Interviewer: What is the target?

Designer: It is CutA, an archaeal divalent-cation tolerance protein, and the binder is a nanobody.

Interviewer: Here is the target sequence: MKPLLIYITASTKQEAEQISEILIKKKLASCVNILPEIQSHYIWNGKLQKEKEVLMLVKTFDAKYKQVESTIKKIHSYETPCIVAIPIIKGNEAYLRWSKQCM

And the starting nanobody: QVQLQESGGGLVQAGESLRLSCAASGGTSRIFRMGWFRQAPGKEREFVASIIVSIGDTYAMDFVKGRFTISRDNSKNTLYLQMNSLKPEDTAVYYCAALARPPGLPPHGSKEYWGQGTQVTVSS

Folding the sequences together gives this model.
């Protein structure tokens, strides 16, 4: 199993905390980091937007990705939430071993 | 524009019950989630419980599980918080909140709306 870092944005801290708790309790993630305020810049309807969001970093493995995505989509307030996976190509082996054991 | 109006707060004795209501109006078909927060004097606002409108799934903090029940009447667009076995520690202003997708938002966005709050005071 390859370790993944899943990058997810959410609207509020409470949304992120609910998603995090569900993922951990279902053993779909070993740890979730929540950054309570980020600023997102993008073009929408021809105008630059600068919106506040919450960032989640989900520590998991490739075998869990589809379940993570489907779980988030059921409870996420966005129509099309940002859910993207980043492969962890190297890491502290003891940490990664612990992470795998949580799932 | 979503508007939220709380009611049902008041003064009660420890061990008693209260039911809070939050009436929603304006664009209510676009509300994804409703919830309750509370803020005691000098403290930060804290999450209590929420419900996903379309599927009815609820989420509540451990400190209120077994005592507080969140529910919603879809026909009236009204959120409830049934508070049982109240403790002095539950004394706070209780706020209703809604997370909605009003027209014109990008597909990766939602907007939060707040009520004015209702005071709950629990005497020992």
């Amino acid at each position: 199993m390859k370790p993944l870092l899943i990058y997810i944005t959410a609207s509020t801290k409470q949304e992120a905390e609910q998603i995090s708790e569900i993922l951990i309790k279902k053993k779909l993630a070993s740890c979730v980091n929540i950054l309570p305020e980020i600023q997102s810049h993008y073009i929408w309807n021809g105008k630059l937007q600068k919106e506040k969001e919450v960032l989640m970093l989900v520590k998991t493995f490739d075998a869990k990705y589809k379940q993570v995505e489907s779980t988030i989509k059921k409870i996420h307030s966005y129509e099309t939430p940002c859910i993207v996976a980043i492969p962890i190509i190297k890491g502290n082996e003891a940490y990664l071993r612990w992470s795998k054991q949580c799932m | 524009q979503v508007q939220l109006q709380e009611s049902g707060g008041g003064l009660v004795q420890a061990g008693e019950s209260l039911r809070l209501s939050c009436a929603a109006s304006g664009g209510t078909s676009r509300i994804f989630r409703m919830g309750w927060f509370r803020q005691a004097p000098g403290k930060e606002r804290e999450f209590v419980a929420s419900i996903i409108v379309s599927i009815g799934d609820t989420y509540a903090m451990d400190f209120v599980k077994g005592r507080f029940t969140i529910s919603r009447d879809n026909s009236k667009n009204t959120l409830y918080l049934q508070m049982n076995s109240l403790k002095p520690e539950d004394t706070a202003v209780y706020y209703c909140a809604a997370l909605a997708r009003p027209p014109g938002l990008p597909p990766h966005g939602s907007k939060e709306y707040w009520g004015q709050g209702t005071q709950v005071t629990v005497s020992s």

Where does it sit?

Designer: Numbering each chain sequentially, the target site includes a helix bearing Glu15 and Gln18, a helix end at Ile75, the loop from His76 to Thr80, and strands carrying Tyr42 and Trp44. All structures and binding effects here are computed estimates, untested by experiment.

Interviewer: Each step mutates the parent, the best nanobody so far. What does S110E in CDR3 do?

Designer: It ranks far lower. Ser110 hydrogen-bonds to the target's Ser11 and Ser77 and rests against Tyr78. With glutamate, no reliable binding pose emerges, perhaps because a long, charged side chain cannot fit there.

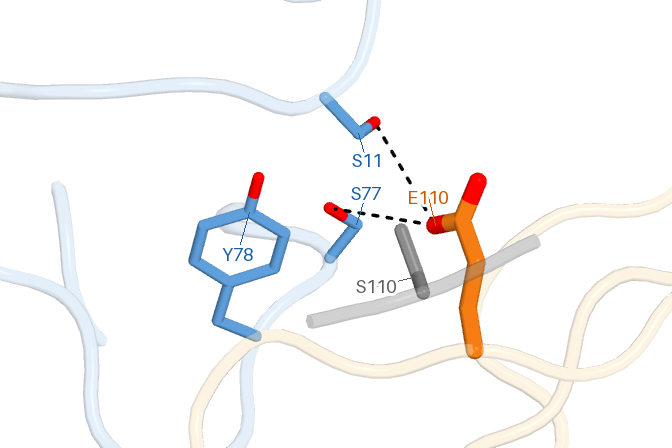
S110E near the target's Ser11, Ser77 and Tyr78, with the old side chain gray, the new one orange and target residues blue. In every panel, a dashed line is a polar contact in that particular model; only those that persist from model to model count as bonds in the text.

Interviewer: What about R33Y in CDR1 with G109L in CDR3?

Designer: The pair ranks higher and becomes the parent. Tyr33 gives up arginine's salt bridge to the target's Glu15 and hydrogen bond to Gln18, but keeps the bond to Ile75's backbone and lies against all three, plus Ser77. Leu109 reaches the target's Tyr42, Glu51 and Glu53, and CDR2 gains contacts. Broader packing may help, though this step cannot separate the mutations.

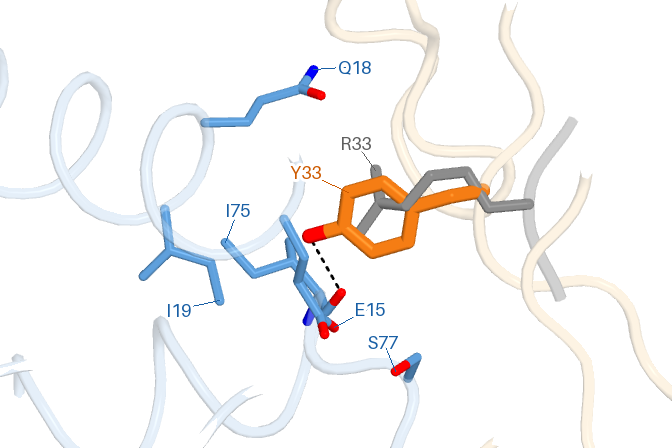
R33Y with the target's Glu15, Gln18, Ile75 and Ser77.

Interviewer: And S54K in CDR2?

Designer: It ranks higher and is carried forward. Serine's hydrogen bond to the backbone of the target's Lys74 disappears, and lysine only grazes that residue. The binder's Glu112 newly meets the target's Thr12, but the contacts don't clearly explain the gain.

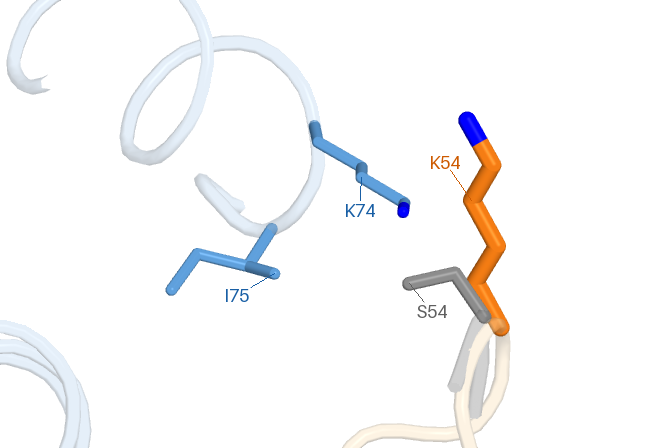
S54K beside the target's Lys74 and Ile75.

Interviewer: How does Y33G fare?

Designer: Far lower than the parent. Glycine keeps none of tyrosine's contacts, and the binder's Asp57 and Tyr59 lose hydrogen bonds to the target's Gln18 and Glu17. Removing the ring probably leaves a gap that unsettles its neighbors.

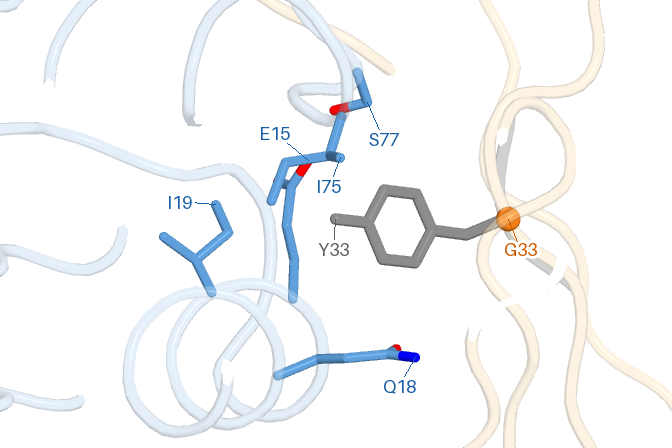
Y33G with the target's Glu15, Gln18, Ile75 and Ser77.

Interviewer: What happens with F32M in CDR1?

Designer: The design ranks higher, so Met32 joins the parent. Both side chains touch the target's Ser77, but the binder's Arg101 now packs there too and hydrogen-bonds to the backbone of the target's His76. Flexible methionine may give that arginine room to settle.

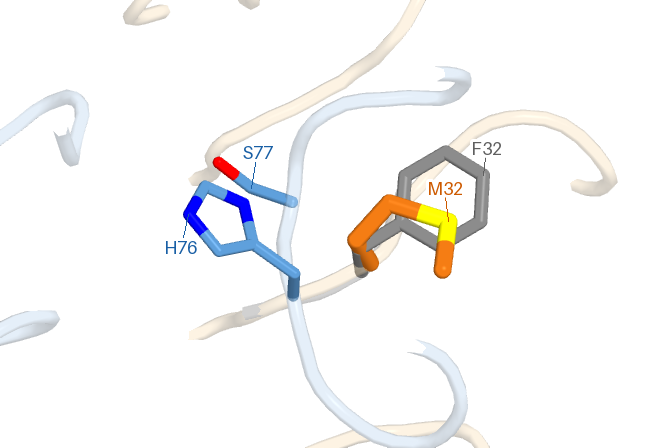
F32M near the target's His76 and Ser77.

Interviewer: And P107G in CDR3?

Designer: The ranking is about the same, so the parent stays. Proline's contact with the target's Trp44 goes, as does the binder's Pro106 contact with Tyr42. Backbone hydrogen bonds to the target's Glu79 and Thr80 survive, and may matter more than the ring.

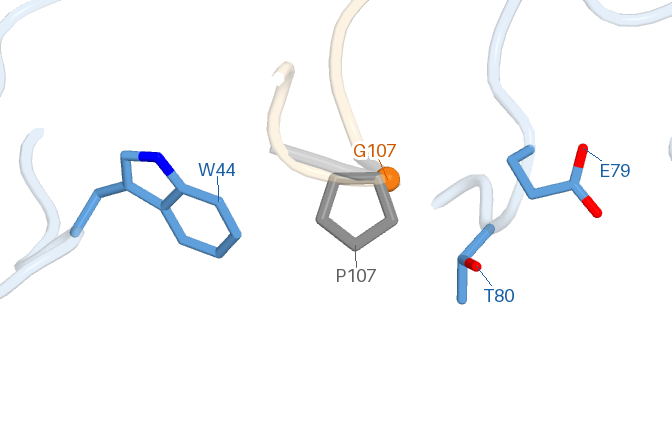
P107G with the target's Trp44, Glu79 and Thr80.

Interviewer: What does S110V do?

Designer: That ranks lower. Valine still packs against the target's Ser77 and Tyr78, but has no hydroxyl to bond with Ser11 and Ser77. The binder's Leu99 and Arg101 also lose contacts. Taken with the glutamate result, this suggests a tight spot suited to a small polar group.

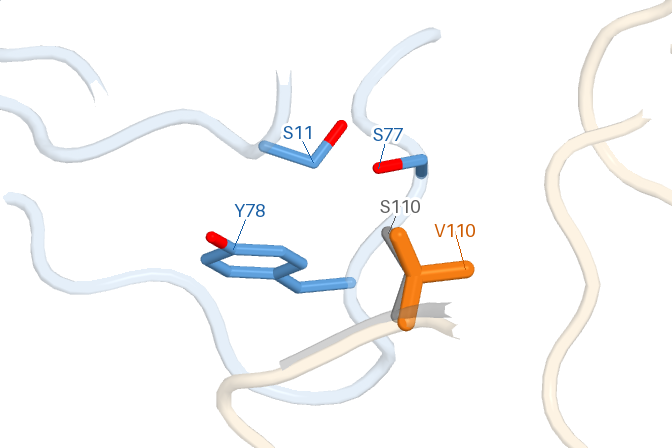
S110V with the target's Ser11, Ser77 and Tyr78.

Interviewer: How about reverting with L109G?

Designer: It ranks level with the parent, which keeps leucine. Contacts with the target's Tyr42, Glu51 and Glu53 vanish, while the binder's His108 picks up Tyr78. Leucine's packing looks dispensable, pointing to Tyr33 as the likelier source of the earlier pair's gain.

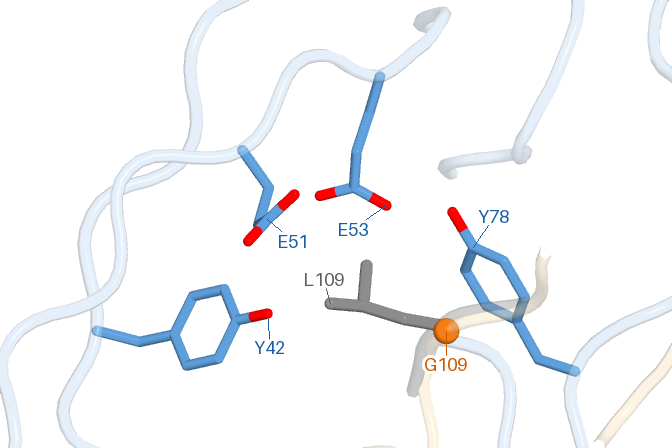
L109G with the target's Tyr42, Glu51, Glu53 and Tyr78.

Interviewer: And S50G in CDR2?

Designer: It ranks far lower. Ser50 hydrogen-bonds to the target's Gln18, which glycine cannot reach. The binder's Asp57 also loses both its bonds to Gln18 and its contact with Ile22. One small hydroxyl seems to support a whole polar network.

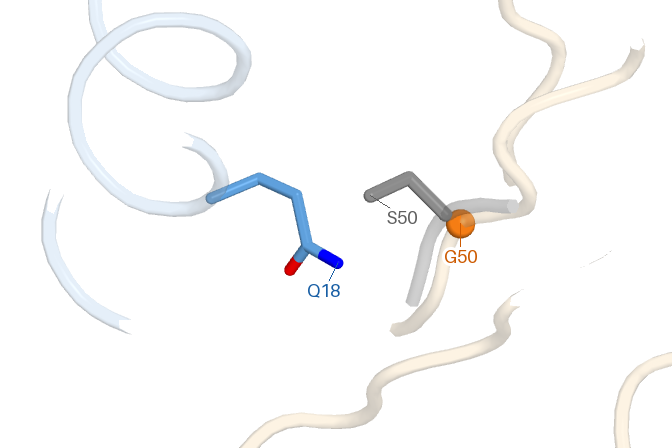
S50G beside the target's Gln18.

Interviewer: What comes of P107N?

Designer: The ranking hardly moves. Asparagine trades contact with the target's Trp44 for contact with Glu79, and keeps the backbone bonds to Glu79 and Thr80. As with glycine, the main chain appears to do the work.

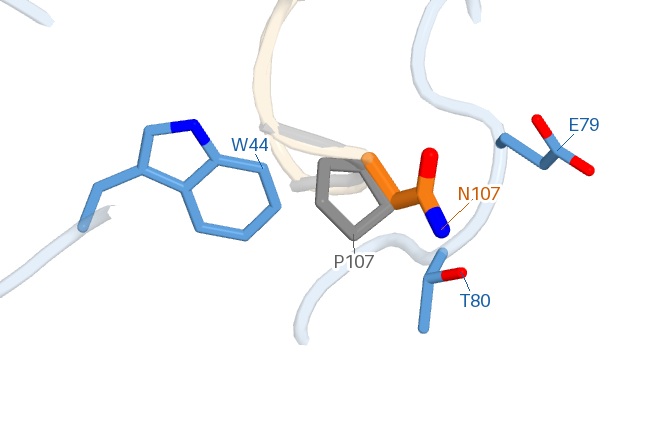
P107N with the target's Trp44, Glu79 and Thr80.

Interviewer: What about M32Q together with H108I in CDR3?

Designer: They rank about even with the parent and are not kept. Gln32 still touches the target's Ser77, and Ile108 still touches Tyr42, although the binder's Pro106 and Leu109 leave Tyr42 and Arg101 stops packing against Ser77. Both positions seem tolerant, unless opposing effects cancel.

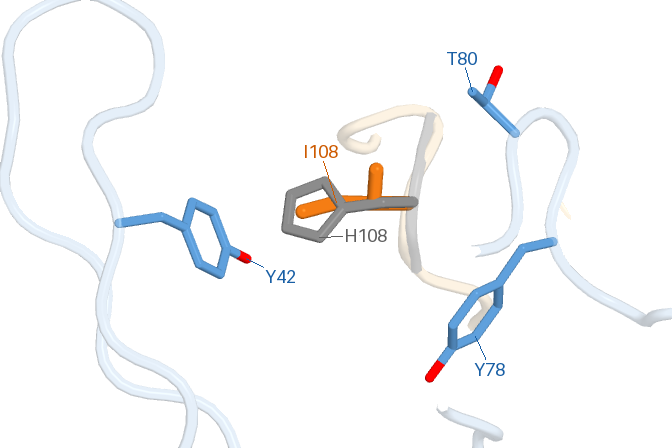
H108I with the target's Tyr42, Tyr78 and Thr80.

Interviewer: And T58K in CDR2?

Designer: There is no real change in rank. Threonine and lysine each merely brush the target's Gln18, so the added charge apparently finds no partner.

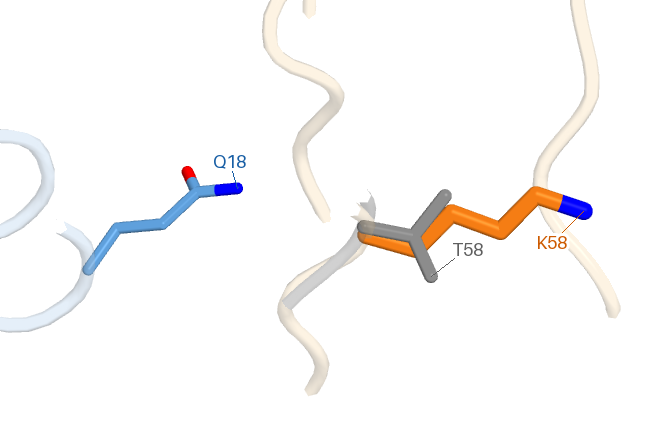
T58K near the target's Gln18.

Interviewer: How does R101Q in CDR3 do?

Designer: It ranks lower. Arg101 hydrogen-bonds to the backbone of the target's His76, Ser77 and Tyr78, while glutamine retains only packing against Glu79. Arginine's reach and multiple donors probably suit this run of backbone carbonyls.

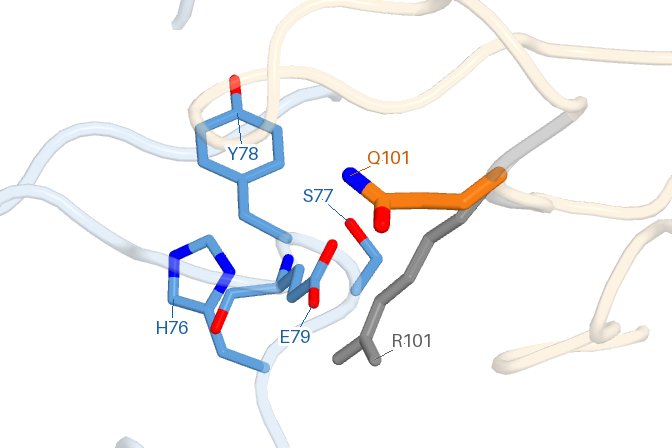
R101Q with the target's His76, Ser77, Tyr78 and Glu79.

Interviewer: What about I55Y in CDR2?

Designer: The design ranks far lower. Tyrosine touches the target's Lys74 and Ile75 just as isoleucine does, but the binder's Asp57 loses a hydrogen bond to Gln18 and its contact with Ile22. The bulkier ring may push CDR2 out of position.

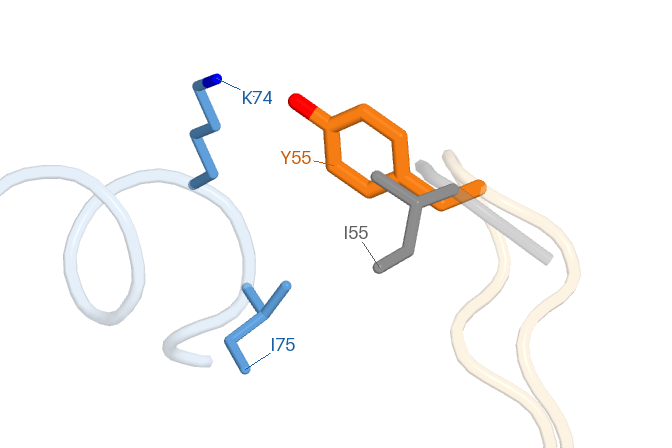
I55Y beside the target's Lys74 and Ile75.

Interviewer: And Y33H with E112D in CDR3?

Designer: Together they rank lower. His33 preserves tyrosine's contacts with the target's Glu15, Ser77 and Ile75 backbone, whereas the shorter Asp112 no longer reaches Thr12. That lost contact, the smaller ring, or both could be responsible.

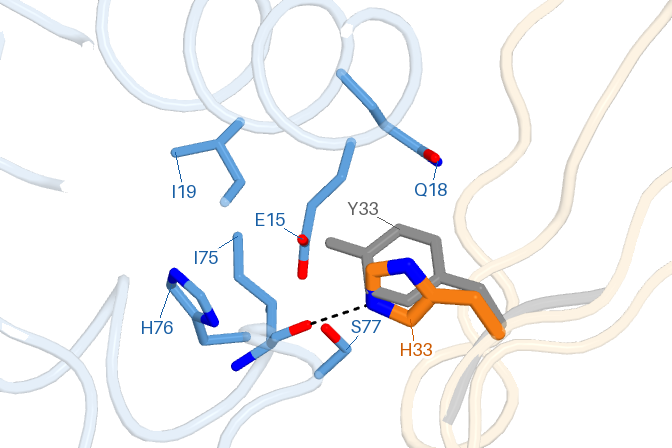
Y33H with the target's Glu15, Ile75 and Ser77.

Interviewer: What do Y59S in CDR2 and L109D do?

Designer: This combination ranks lower. Tyr59 lies along the target's Glu17, Gln18 and Glu21 and hydrogen-bonds to Glu17. Serine bonds to Glu21 instead and covers less of the helix. Asp109 meanwhile puts a negative charge near the target's Glu51. Reduced packing and repulsion are both plausible causes.

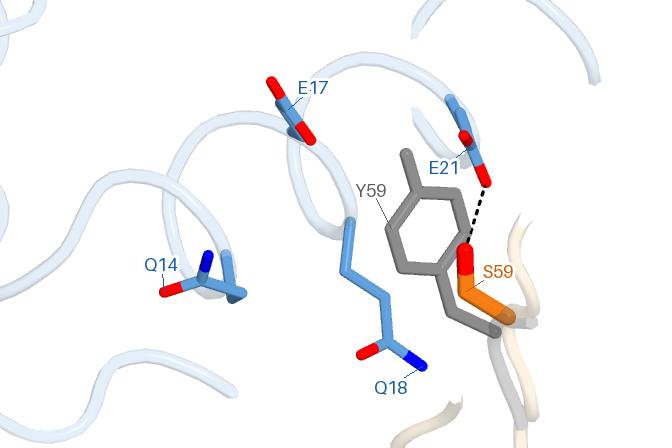
Y59S with the target's Glu17, Gln18 and Glu21.

Interviewer: How about going back with Y33R?

Designer: It ranks far lower. Arginine regains the salt bridge to the target's Glu15 and the bond to Gln18, but drops Ser77 and the Ile75 backbone. The binder's Ser50 loses Gln18, Ile55 loses Ile75, and Asp57 loses Ile22. Tyrosine seems to accommodate CDR2 in a way the salt bridge cannot make up for.

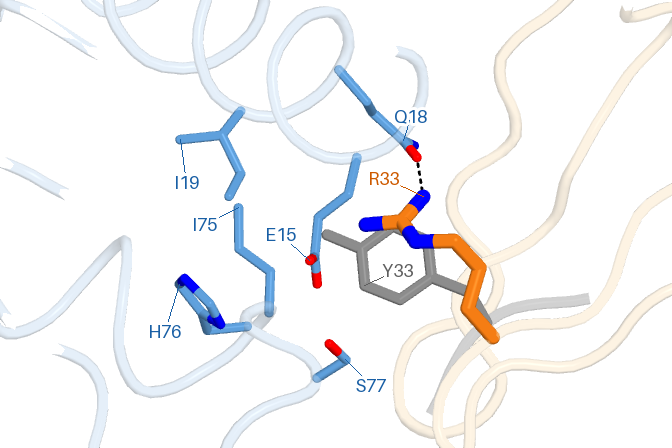
Y33R with the target's Glu15, Gln18, Ile75 and Ser77.

Interviewer: And P106S in CDR3?

Designer: Its rank is essentially unchanged. Serine stays against the target's Trp44 and gives up Tyr42, a contact that again looks expendable.

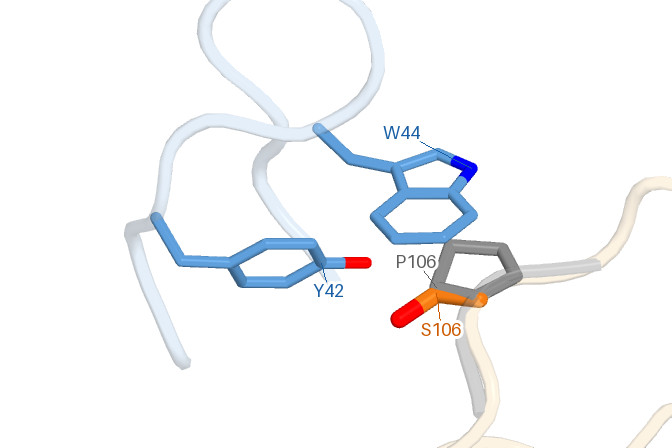
P106S beside the target's Tyr42 and Trp44.

Interviewer: What about Y33H with S110G?

Designer: The two rank far lower. His33 again holds tyrosine's contacts, but Gly110 loses both hydrogen bonds to the target's Ser11 and Ser77 and only skims Tyr78. That fits the other losses at position 110, although histidine may share the blame.

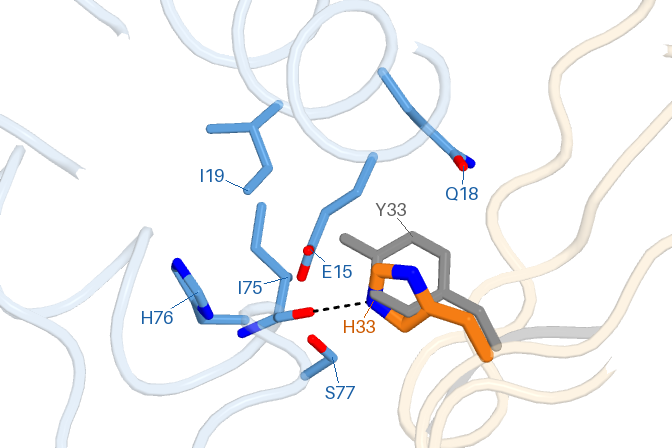
Y33H with the target's Glu15, Ile75, His76 and Ser77.

Interviewer: Which design comes out best overall?

Designer: The one carrying F32M, R33Y, S54K and G109L. It ranks far higher than the start, with a confidently predicted interface.

Its sequence is: QVQLQESGGGLVQAGESLRLSCAASGGTSRIMYMGWFRQAPGKEREFVASIIVKIGDTYAMDFVKGRFTISRDNSKNTLYLQMNSLKPEDTAVYYCAALARPPGLPPHLSKEYWGQGTQVTVSS

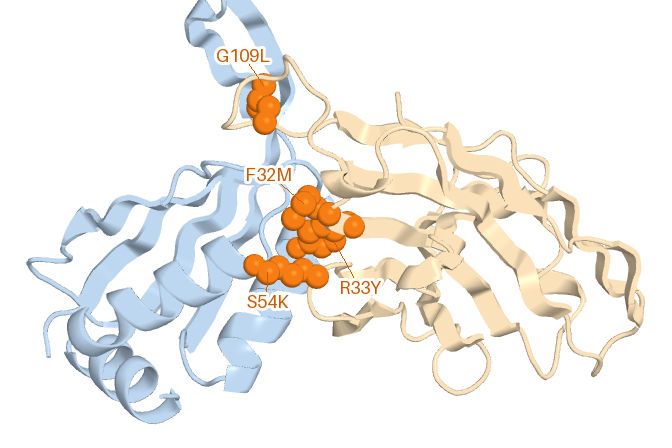
The final complex, with the target pale blue, the binder pale orange and side chains that differ from the start as orange spheres.

Interviewer: So what does this target want from a binder?

Designer: The predictions favor tyrosine at binder position 33, between the target's Glu15 and its Ile75 to Ser77 stretch. They favor small hydroxyls at 50 and 110, the first bonding to the target's Gln18 and the second to Ser11 and Ser77. Arginine at 101 suits the target's loop backbone, and compact, hydrophobic isoleucine at 55 suits Lys74 and Ile75. Methionine at 32 and lysine at 54 also help, for less certain reasons.

Binder positions 58, 106 and 107 look permissive, with 107 contributing mainly through its backbone, and 109 accepts leucine or glycine.

The models argue against glycine or arginine at 33, removing the hydroxyl at 50 or 110, glutamate at 110, glutamine at 101 and a bulky ring at 55. More tentatively, they discourage shrinking Tyr59 or placing an acid at 109, next to the target's Glu51.